# Editing a nanobody against a DUF1311 domain-containing protein

The target, a DUF1311 domain-containing protein from Cyanobacteriota: MKALLLMLLLPVMPAKAEQPDIKCPGNNTVEMRWCASKSLDESKAALEKKLSPETLKQWREATMEVCSAAYRPYLQGTIYPQLVVGCDDRLNRVLLKELKGLAE

The starting nanobody: EVQLVESGGGLVQPGGSLRLSCAASGFTIRDDYMSWVRQAPGKGLEWIGRIDFYGFTIYNPSLESLVTISRDNSKNTLYLQMNSLRAEDTATYYCARSSGAGTVGSVGGLDYWGQGTTVTVSS

Structure prediction before any mutation:
């Protein structure tokens, strides 16, 4: 009963929203962070098609530790988030190359 | 089982500040992308920003100077701090979760939404 009421009461959110018009790789820190995160979203989506949720969670936690440590010298800089996100994205793409050969 | 409950909305005067809260249950908020989205009366959805696994935030550039997203992992709660509010910031504010890879700047992939909390900026 509660589950049915929740389903009936929840509005169907529009699938589309207005997106900022940002041309990558970006011209300032805000745009560059946007672009780096979008690239990471793409590589993560590709990994989700090849890895179990459990394995992907372990991969994410490992890469978080490694990428944070690798760029620790930049921790105080405004570039630090992009460097760490970029590190994650690059590691995902290396893994995708390894998995591409096995997926055949 | 997954629930998101927004609170902290209300009436505020122009130039004022407000902090919205989103209490999450049924999952750990650090593990997913968490986003804020708003909808002004008669308008479409406007993506505000998100916080990722690292705690890094990404914002809609048009709102970046007005808002700050944070979270408290020990309380499993997401926050939206809004400053220097204007009448155009009157909207229903939603928190939402992406259960997979997100899409920056879009509501695509946001699978679980709260009920929203209404903010009215009026003198």
């Amino acid at each position: 009963m509660k589950a049915l009421l929740l389903m009936l009461l929840l509005p169907v959110m529009p699938a589309k929203a207005e997106q900022p018009d940002i041309k990558c790789p970006g011209n300032n820190t805000v745009e560059m962070r946007w672009c780096a995160s979008k690239s990471l979203d793409e590589s993560k989506a590709a990994l989700e098609k090849k890895l179990s949720p459990e394995t992907l969670k372990q991969w994410r936690e490992a890469t978080m530790e490694v990428c944070s440590a690798a760029y620790r010298p930049y921790l105080q800089g405004t570039i630090y988030p992009q460097l760490v996100v970029g590190c994650d994205d690059r590691l995902n793409r290396v893994l995708l190359k390894e998995l591409k050969g096995l997926a055949e | 089982e997954v629930q998101l409950v927004e609170s902290g909305g209300g009436l505020v005067q122009p130039g004022g500040s407000l902090r919205l809260s989103c209490a999450a249950s049924g999952f750990t908020i650090r593990d997913d992308y968490m986003s804020w989205v708003r909808q002004a009366p008669g308008k479409g959805l406007e993506w505000i920003g998100r916080i990722d696994f690292y705690g890094f935030t990404i914002y809609n550039p048009s709102l970046e100077s007005l808002v700050t997203i944070s979270r408290d992992n020990s309380k499993n709660t997401l926050y939206l701090q809004m400053n220097s509010l204007r009448a155009e910031d009157t909207a229903t504010y939603y928190c939402a979760r992406s259960s997979g890879a997100g899409t920056v700047g879009s509501v695509g992939g946001l699978d679980y939404w709260g009920q929203g909390t209404t903010v009215t900026v009026s003198s």

The target site is mostly helical. It combines hydrophobic side chains, including Trp34, Met64 and Val84, with charged ones, including Asp41, Lys44, Glu48, Lys57 and Asp88.

All structures and outcomes here are computed predictions, and none has been measured in an experiment. Numbering runs sequentially along each chain, without an antibody scheme. Each step edits the running best, initially the starting nanobody, so edited residues always belong to the binder.

## Arg50 to Leu, Ile58 to Leu and Gly102 to Ala

In CDR2, Arg50 forms a salt bridge with target Asp41, and Ile58 rests on target Arg33, Trp34 and Ser37. Gly102 in CDR3 grazes Asp41. Do these edits leave affinity intact?

Result: No, predicted affinity drops. The variant cannot be placed reliably. Losing the salt bridge may contribute, but the edits cannot be judged separately.

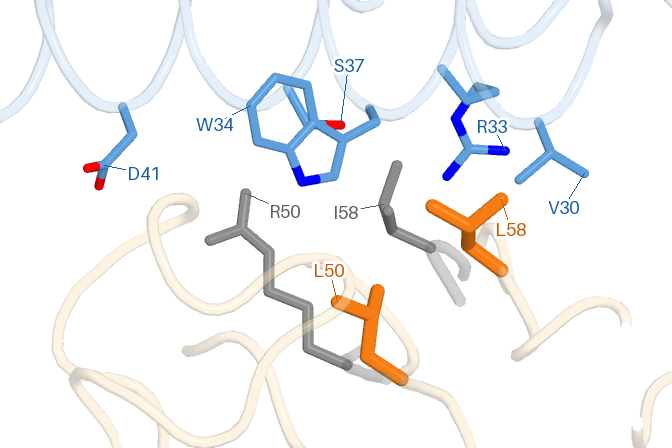
Ile58 to Leu and Arg50 to Leu (old side chains gray, new orange) beside target Arg33, Trp34 and Asp41 (blue). Dashes in these pictures mark polar contacts in a single prediction; only those that persist from model to model count as bonds in the text.

## Phe53 to Tyr

Phe53 in CDR2 lies against target Arg60 and Met64. Should the tyrosine variant be considered a downgrade?

Result: No, a predicted upgrade, and Tyr53 is carried forward. The ring keeps both contacts and adds a hydrogen bond to target Lys44, the likely source of the gain.

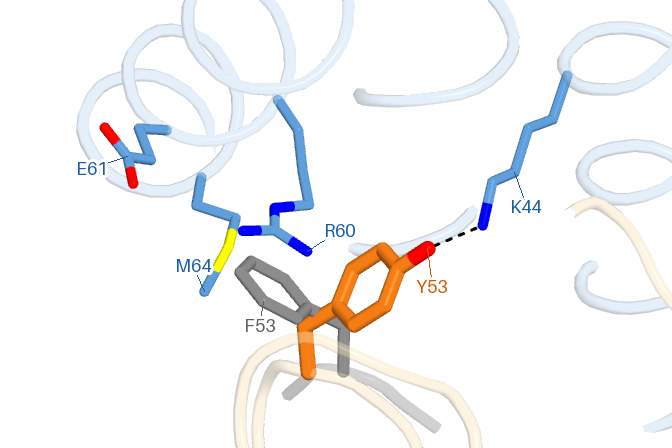
Phe53 to Tyr beside target Lys44, Arg60 and Met64.

## Tyr54 to Glu

Tyr54 in CDR2 sits against target Met64, Val84 and Asp88, hydrogen bonding to the last. With glutamate here, does binding drop?

Result: Yes, predicted binding drops sharply. No dependable pose emerges. Glutamate probably sacrifices ring packing while bringing negative charge toward Asp88.

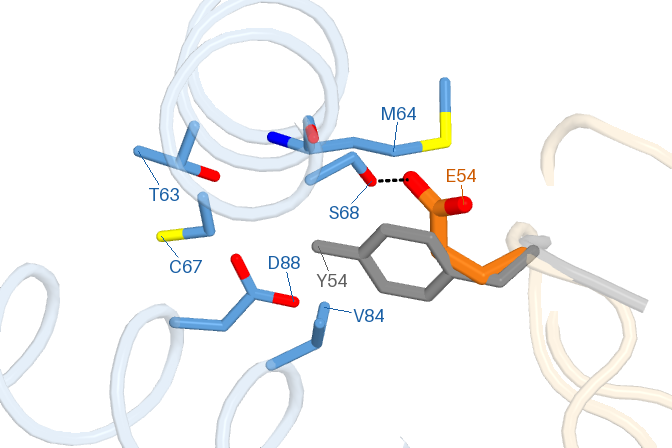
Tyr54 to Glu beside target Met64, Val84 and Asp88.

## Asp52 to Glu

Asp52 in CDR2 only brushes target Val85. How would glutamate change the interaction?

Result: It is predicted to strengthen it, and Glu52 joins Tyr53 in the running best. Glu52 hydrogen bonds to target Ser37, probably because the extra methylene extends its reach.

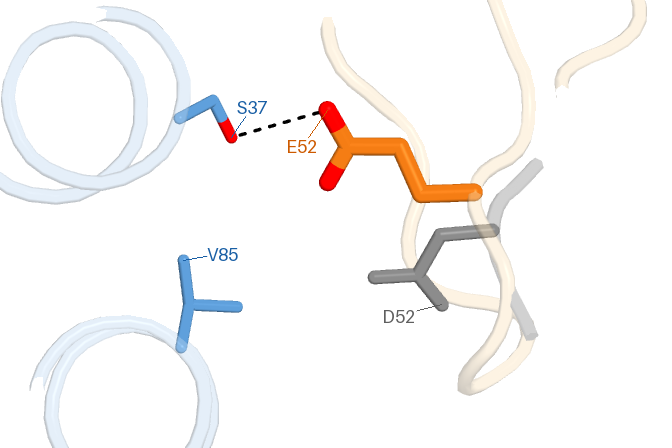
Asp52 to Glu beside target Ser37 and Val85.

## Val104 to Phe

Val104 in CDR3 contacts target Trp34 and Lys38 and makes a backbone hydrogen bond to Asp41. Would phenylalanine make binding worse or better?

Result: Much worse, by prediction. Phe104 contacts target Trp34, Ser37 and Lys38, but its backbone bond switches to target Gln19. Binder Asp31 also loses its bond to target Arg60. The ring may be too bulky to let the loop sit as before.

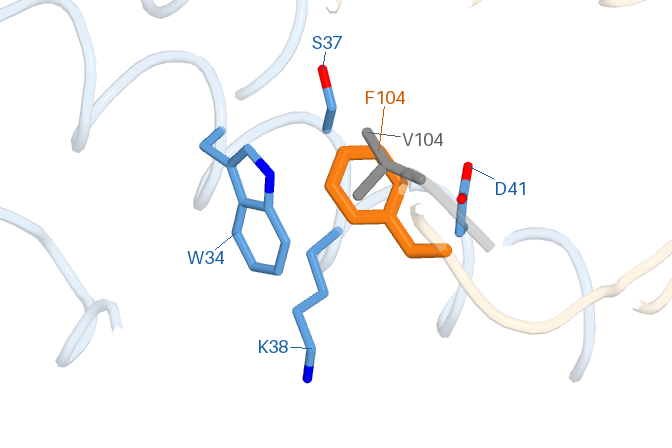
Val104 to Phe beside target Trp34, Lys38 and Asp41.

## Tyr53 to Phe

Tyr53 hydrogen bonds to target Lys44 and leans on Arg60 and Met64. With Glu52 now in the binder, does returning to phenylalanine leave affinity intact?

Result: No, computed affinity falls steeply. The ring's packing survives without the Lys44 bond, which again suggests that the hydroxyl matters.

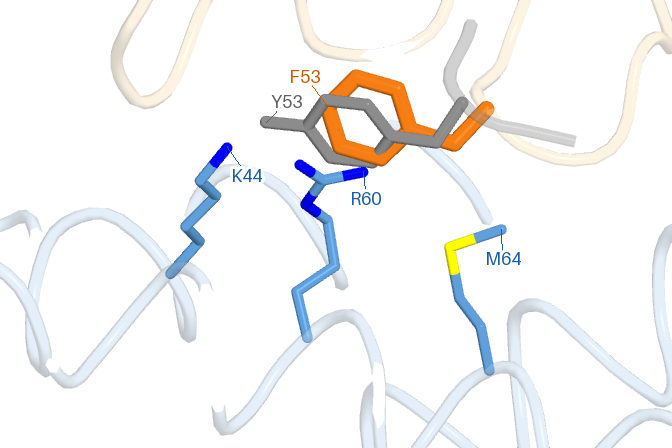
Tyr53 to Phe beside target Lys44, Arg60 and Met64.

## Tyr53 to Asp

Tyr53 touches two basic target residues, Lys44 and Arg60, as well as Met64. Is aspartate a downgrade from the running best?

Result: Yes, a large predicted downgrade. Asp53 forms a salt bridge with Arg60 and still meets Met64, but the Lys44 bond is gone. A charge pair apparently cannot replace tyrosine's reach and ring.

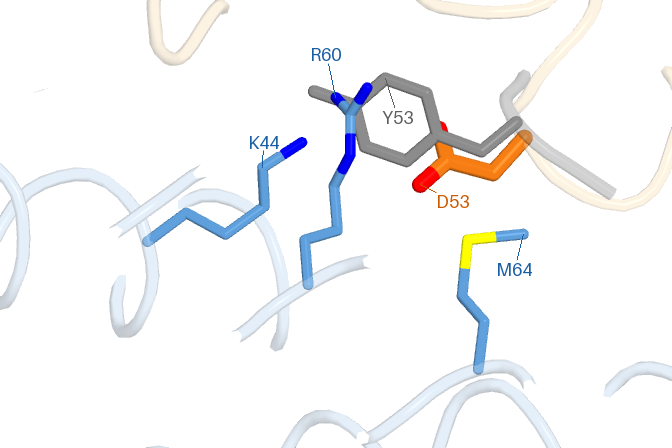
Tyr53 to Asp beside target Lys44, Arg60 and Met64.

## Arg50 to Lys

Arg50 pairs with target Asp41. Judge the lysine variant: does binding drop?

Result: Yes, modelled binding drops heavily, and the pose is uncertain. Since the charge is unchanged, the site probably depends on arginine's length or its flat guanidinium group, which can donate several hydrogen bonds.

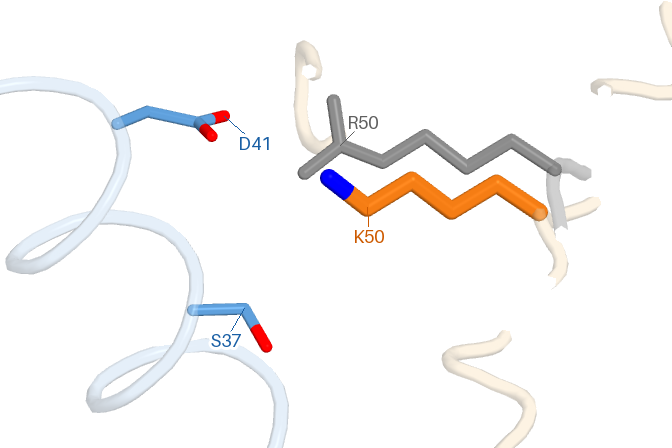
Arg50 to Lys beside target Ser37 and Asp41.

## Asp31 to His, Gly102 to Ile and Val104 to Phe

Asp31 in CDR1 has a salt bridge to target Lys57 and a backbone hydrogen bond to Arg60. Gly102 skims target Asp41, while Val104 bonds to it and contacts target Trp34 and Lys38. How would these edits change the interaction?

Result: They are predicted to weaken it greatly, leaving no trustworthy pose. Phe104 is harmful alone, but the share of the other edits is unknown.

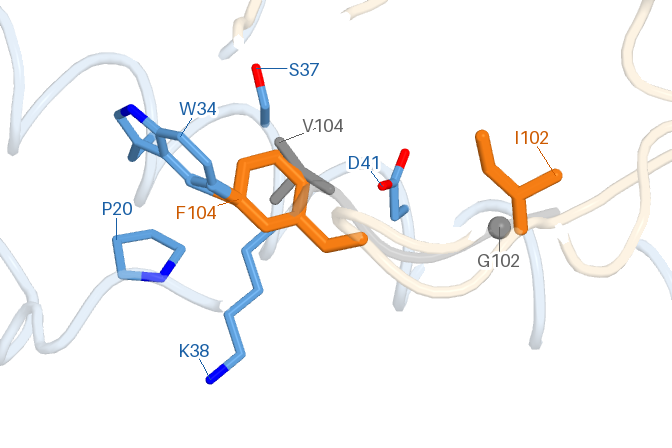
Val104 to Phe and Gly102 to Ile beside target Trp34, Lys38 and Asp41.

## Tyr54 to Phe

Tyr54 now nestles against target Met64, Val84, Val85 and Asp88, still hydrogen bonding to Asp88. Would phenylalanine bind worse or better?

Result: Far worse, in the model. Phe54 retains Met64 and Val84 but loses Val85 and Asp88. The hydroxyl likely anchors the ring through Asp88.

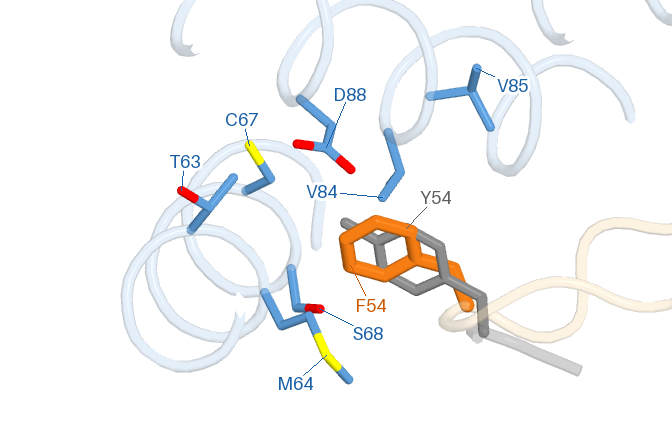
Tyr54 to Phe beside target Met64, Val84, Val85 and Asp88.

## Tyr33 to Ala

Tyr33 in CDR1 makes only glancing contact with target Leu40, Asp41 and Lys44. Does alanine leave affinity intact?

Result: No, predicted affinity drops sharply. Ala33 has no lasting target contact, the binder shifts, and its Asp31 loses the salt bridge to target Lys57. Despite touching little, tyrosine may brace the binding loops.

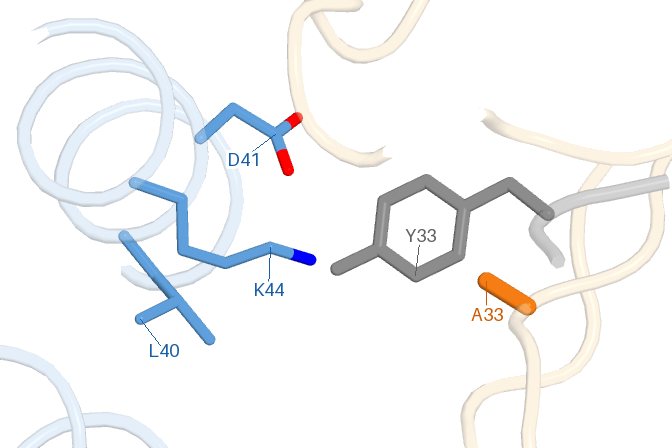
Tyr33 to Ala beside target Leu40, Asp41 and Lys44.

## Tyr54 to Ala

Tyr54 covers target Met64, Val84 and Val85 and bonds to Asp88. Should alanine count as a downgrade?

Result: Yes, a severe predicted downgrade. Ala54 makes no consistent contact, the binder moves, and its Tyr53 lets go of target Lys44 and Arg60. Tyr54 seems to help position its neighbor.

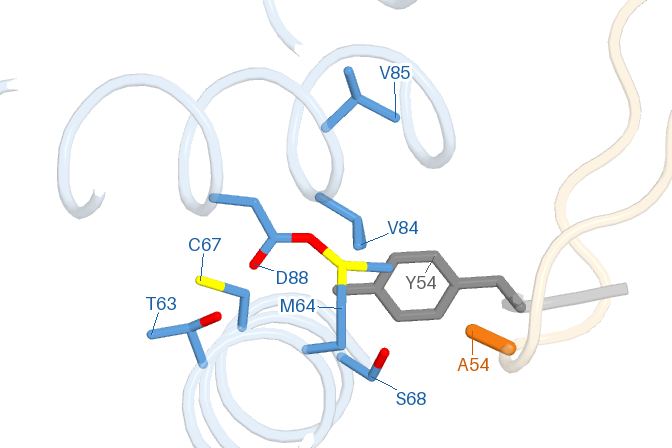
Tyr54 to Ala beside target Met64, Val84, Val85 and Asp88.

## Tyr53 to Phe, Tyr54 to Ile and Val104 to Glu

The tyrosines hydrogen bond to target Lys44 and Asp88 respectively, and Val104 rests on target Trp34 and Lys38. With these edits, does binding drop?

Result: Yes, computed binding drops steeply, with no clear placement. Both hydroxyls vanish, and removing either alone is costly, so Glu104's effect cannot be read separately.

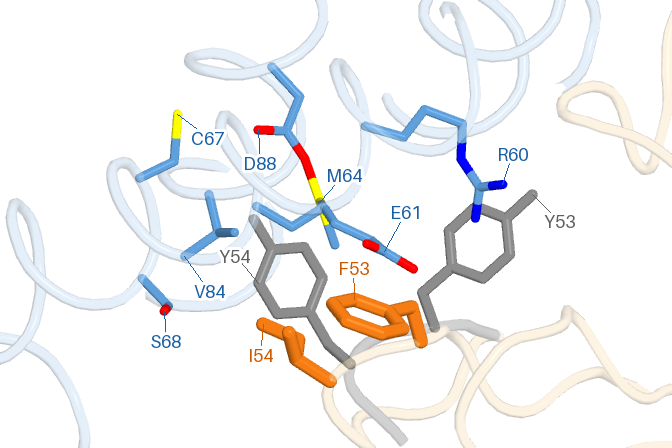
Tyr54 to Ile and Tyr53 to Phe beside target Arg60, Met64 and Asp88.

## Asp31 to Trp

Asp31 pairs with target Lys57 and bonds to Arg60, but lies near the like charge of target Glu61. How would tryptophan change the interaction?

Result: It is expected to weaken it greatly. Trp31 settles against target Glu61 and Met64, the pose changes, and binder Pro61 leaves target Trp34. The new packing, even with a bond gained from binder Tyr33 to target Asp41, apparently cannot repay the lost contacts.

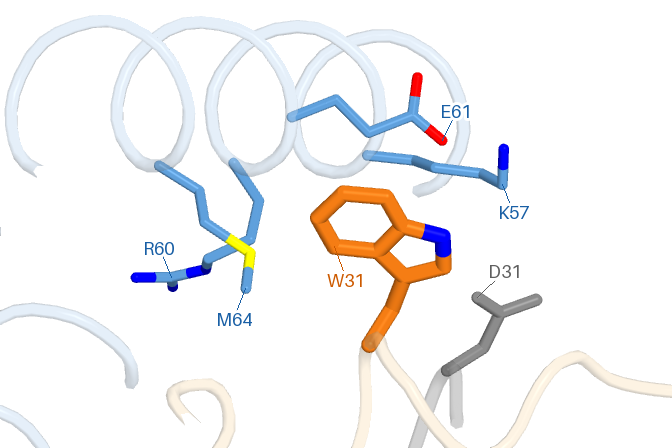
Asp31 to Trp beside target Lys57, Arg60, Glu61 and Met64.

## Tyr54 to Arg, Phe56 to Arg and Gly100 to Asn

Tyr54 contacts target Met64, Val84, Val85 and Asp88, and nearby Phe56 covers target Tyr80, Pro81 and Val84. Gly100 in CDR3 grazes target Lys44 and Glu48. Would these edits make binding worse or better?

Result: Much worse, by prediction, and the pose is unresolved. Two arginines may suit this largely hydrophobic patch poorly, although no edit is isolated.

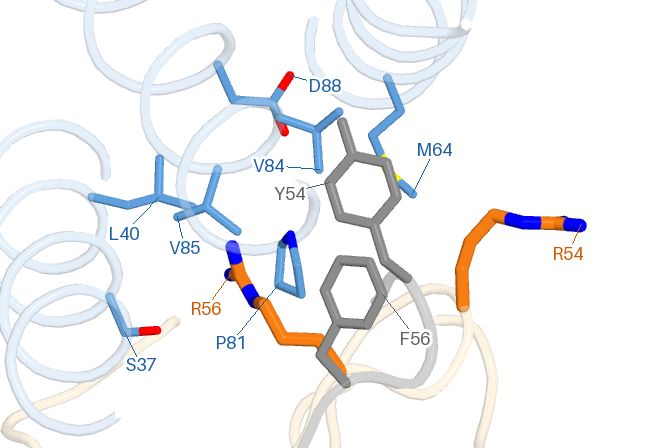
Tyr54 to Arg and Phe56 to Arg, overlaid on the earlier design's pose, beside target Met64, Pro81, Val84 and Asp88.

## Ile58 to Tyr

Ile58 fits against target Arg33 and Trp34. Does tyrosine leave affinity intact?

Result: No, modelled affinity falls sharply. Tyr58 merely brushes Arg33, the binder is displaced, and its Asp31 loses target Lys57 and Arg60. The larger ring probably does not fit isoleucine's space.

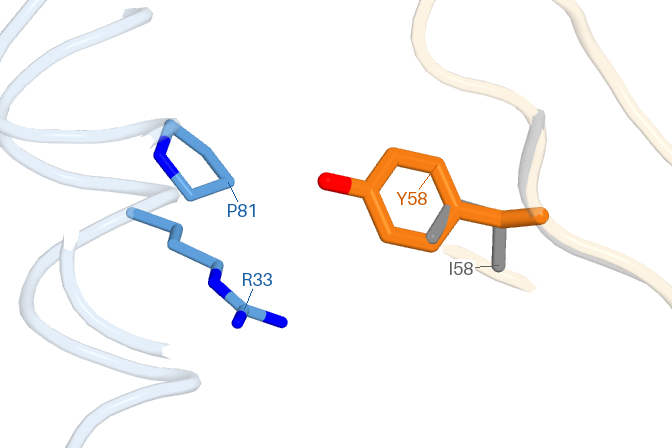
Ile58 to Tyr, with the old binder overlaid on the new pose, beside target Arg33 and Pro81.

## Gly100 to Lys, Thr103 to Val and Val104 to Ile

Gly100 lightly touches target Lys44 and Glu48, and Thr103 skims target Asp41. Val104 contacts target Trp34 and Lys38, with a backbone bond to Asp41. Is this CDR3 variant a downgrade from the running best?

Result: No, a predicted upgrade, and all three edits are carried forward. Lys100 lies against Glu48, Val103 grazes target Gln19 and Asp41, and Ile104 keeps valine's contacts. Charge complementarity or fuller hydrophobic packing may help, but no single edit can be credited.

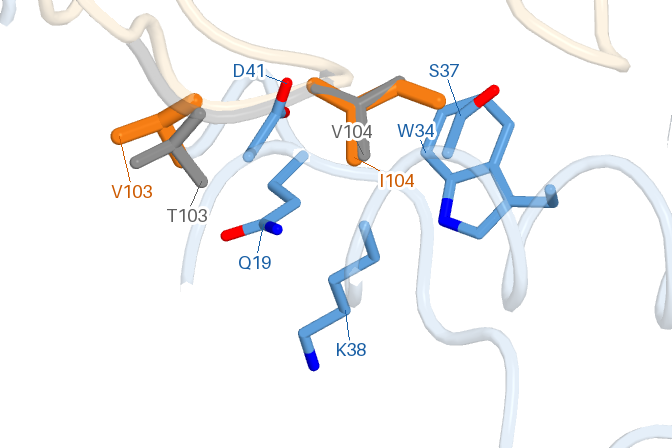
Val104 to Ile and Thr103 to Val beside target Gln19, Trp34, Lys38 and Asp41.

## Phe56 to Val

Phe56 spans target Tyr80, Pro81 and Val84. Judge the valine variant: does binding drop?

Result: Yes, predicted binding drops. Val56 reaches only Pro81, and contacts gained elsewhere do not compensate. Valine is probably too small to cover the patch.

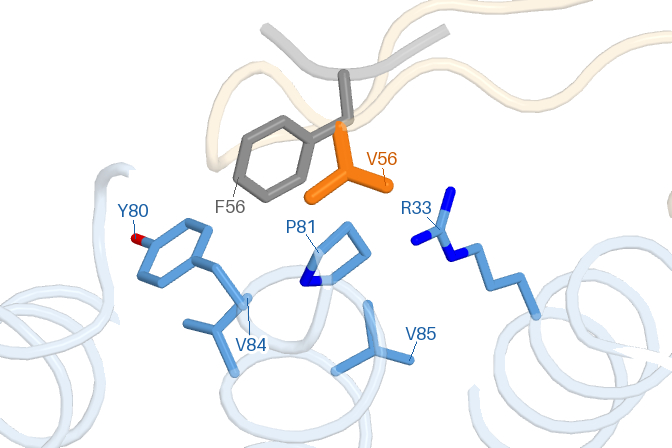
Phe56 to Val beside target Tyr80, Pro81 and Val84.

## What this target wants from a binder

The overall best design carries Asp52 to Glu, Phe53 to Tyr, Gly100 to Lys, Thr103 to Val and Val104 to Ile. It is predicted to bind far better than the start, with a confidently modelled interface.

Its sequence: EVQLVESGGGLVQPGGSLRLSCAASGFTIRDDYMSWVRQAPGKGLEWIGRIEYYGFTIYNPSLESLVTISRDNSKNTLYLQMNSLRAEDTATYYCARSSKAGVIGSVGGLDYWGQGTTVTVSS

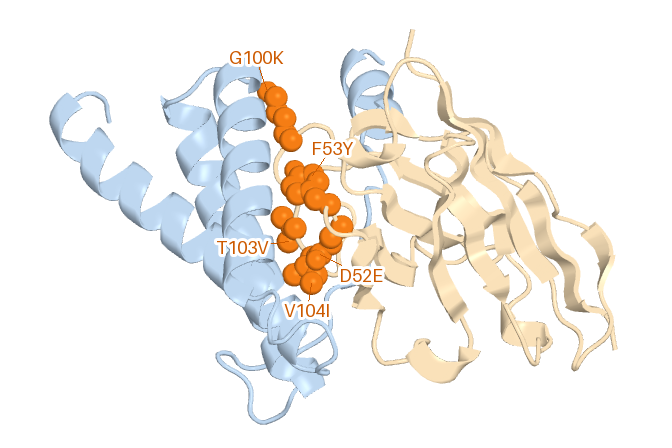
The whole final complex, with the target pale blue, the binder pale orange and side chains that differ from the start as orange spheres.

The predictions favor a CDR2 that combines packing with well-placed polar groups. Tyr53 and Tyr54 both rest on target Met64 while offering hydroxyls to target Lys44 and Asp88. Arg50 pairs with target Asp41, and Glu52 reaches target Ser37. Phe56 supplies a broad hydrophobic face around target Pro81, while the more compact Ile58 joins framework Trp47 and Pro61 at target Trp34.

In CDR1, they favor Asp31 opposite target Lys57 and keeping Tyr33. In CDR3, they favor Lys100, Val103 and Ile104 as a set, with a branched aliphatic residue at 104 and backbone bonds from Ala101 and Ile104 to target Glu48 and Asp41.

They disfavor removing the hydroxyl at binder position 53 or 54, placing an acid at either, shrinking 33, 54 or 56, and putting large rings at 31, 58 or 104. Even lysine for Arg50 is predicted to be costly, so shape and reach appear to matter alongside charge.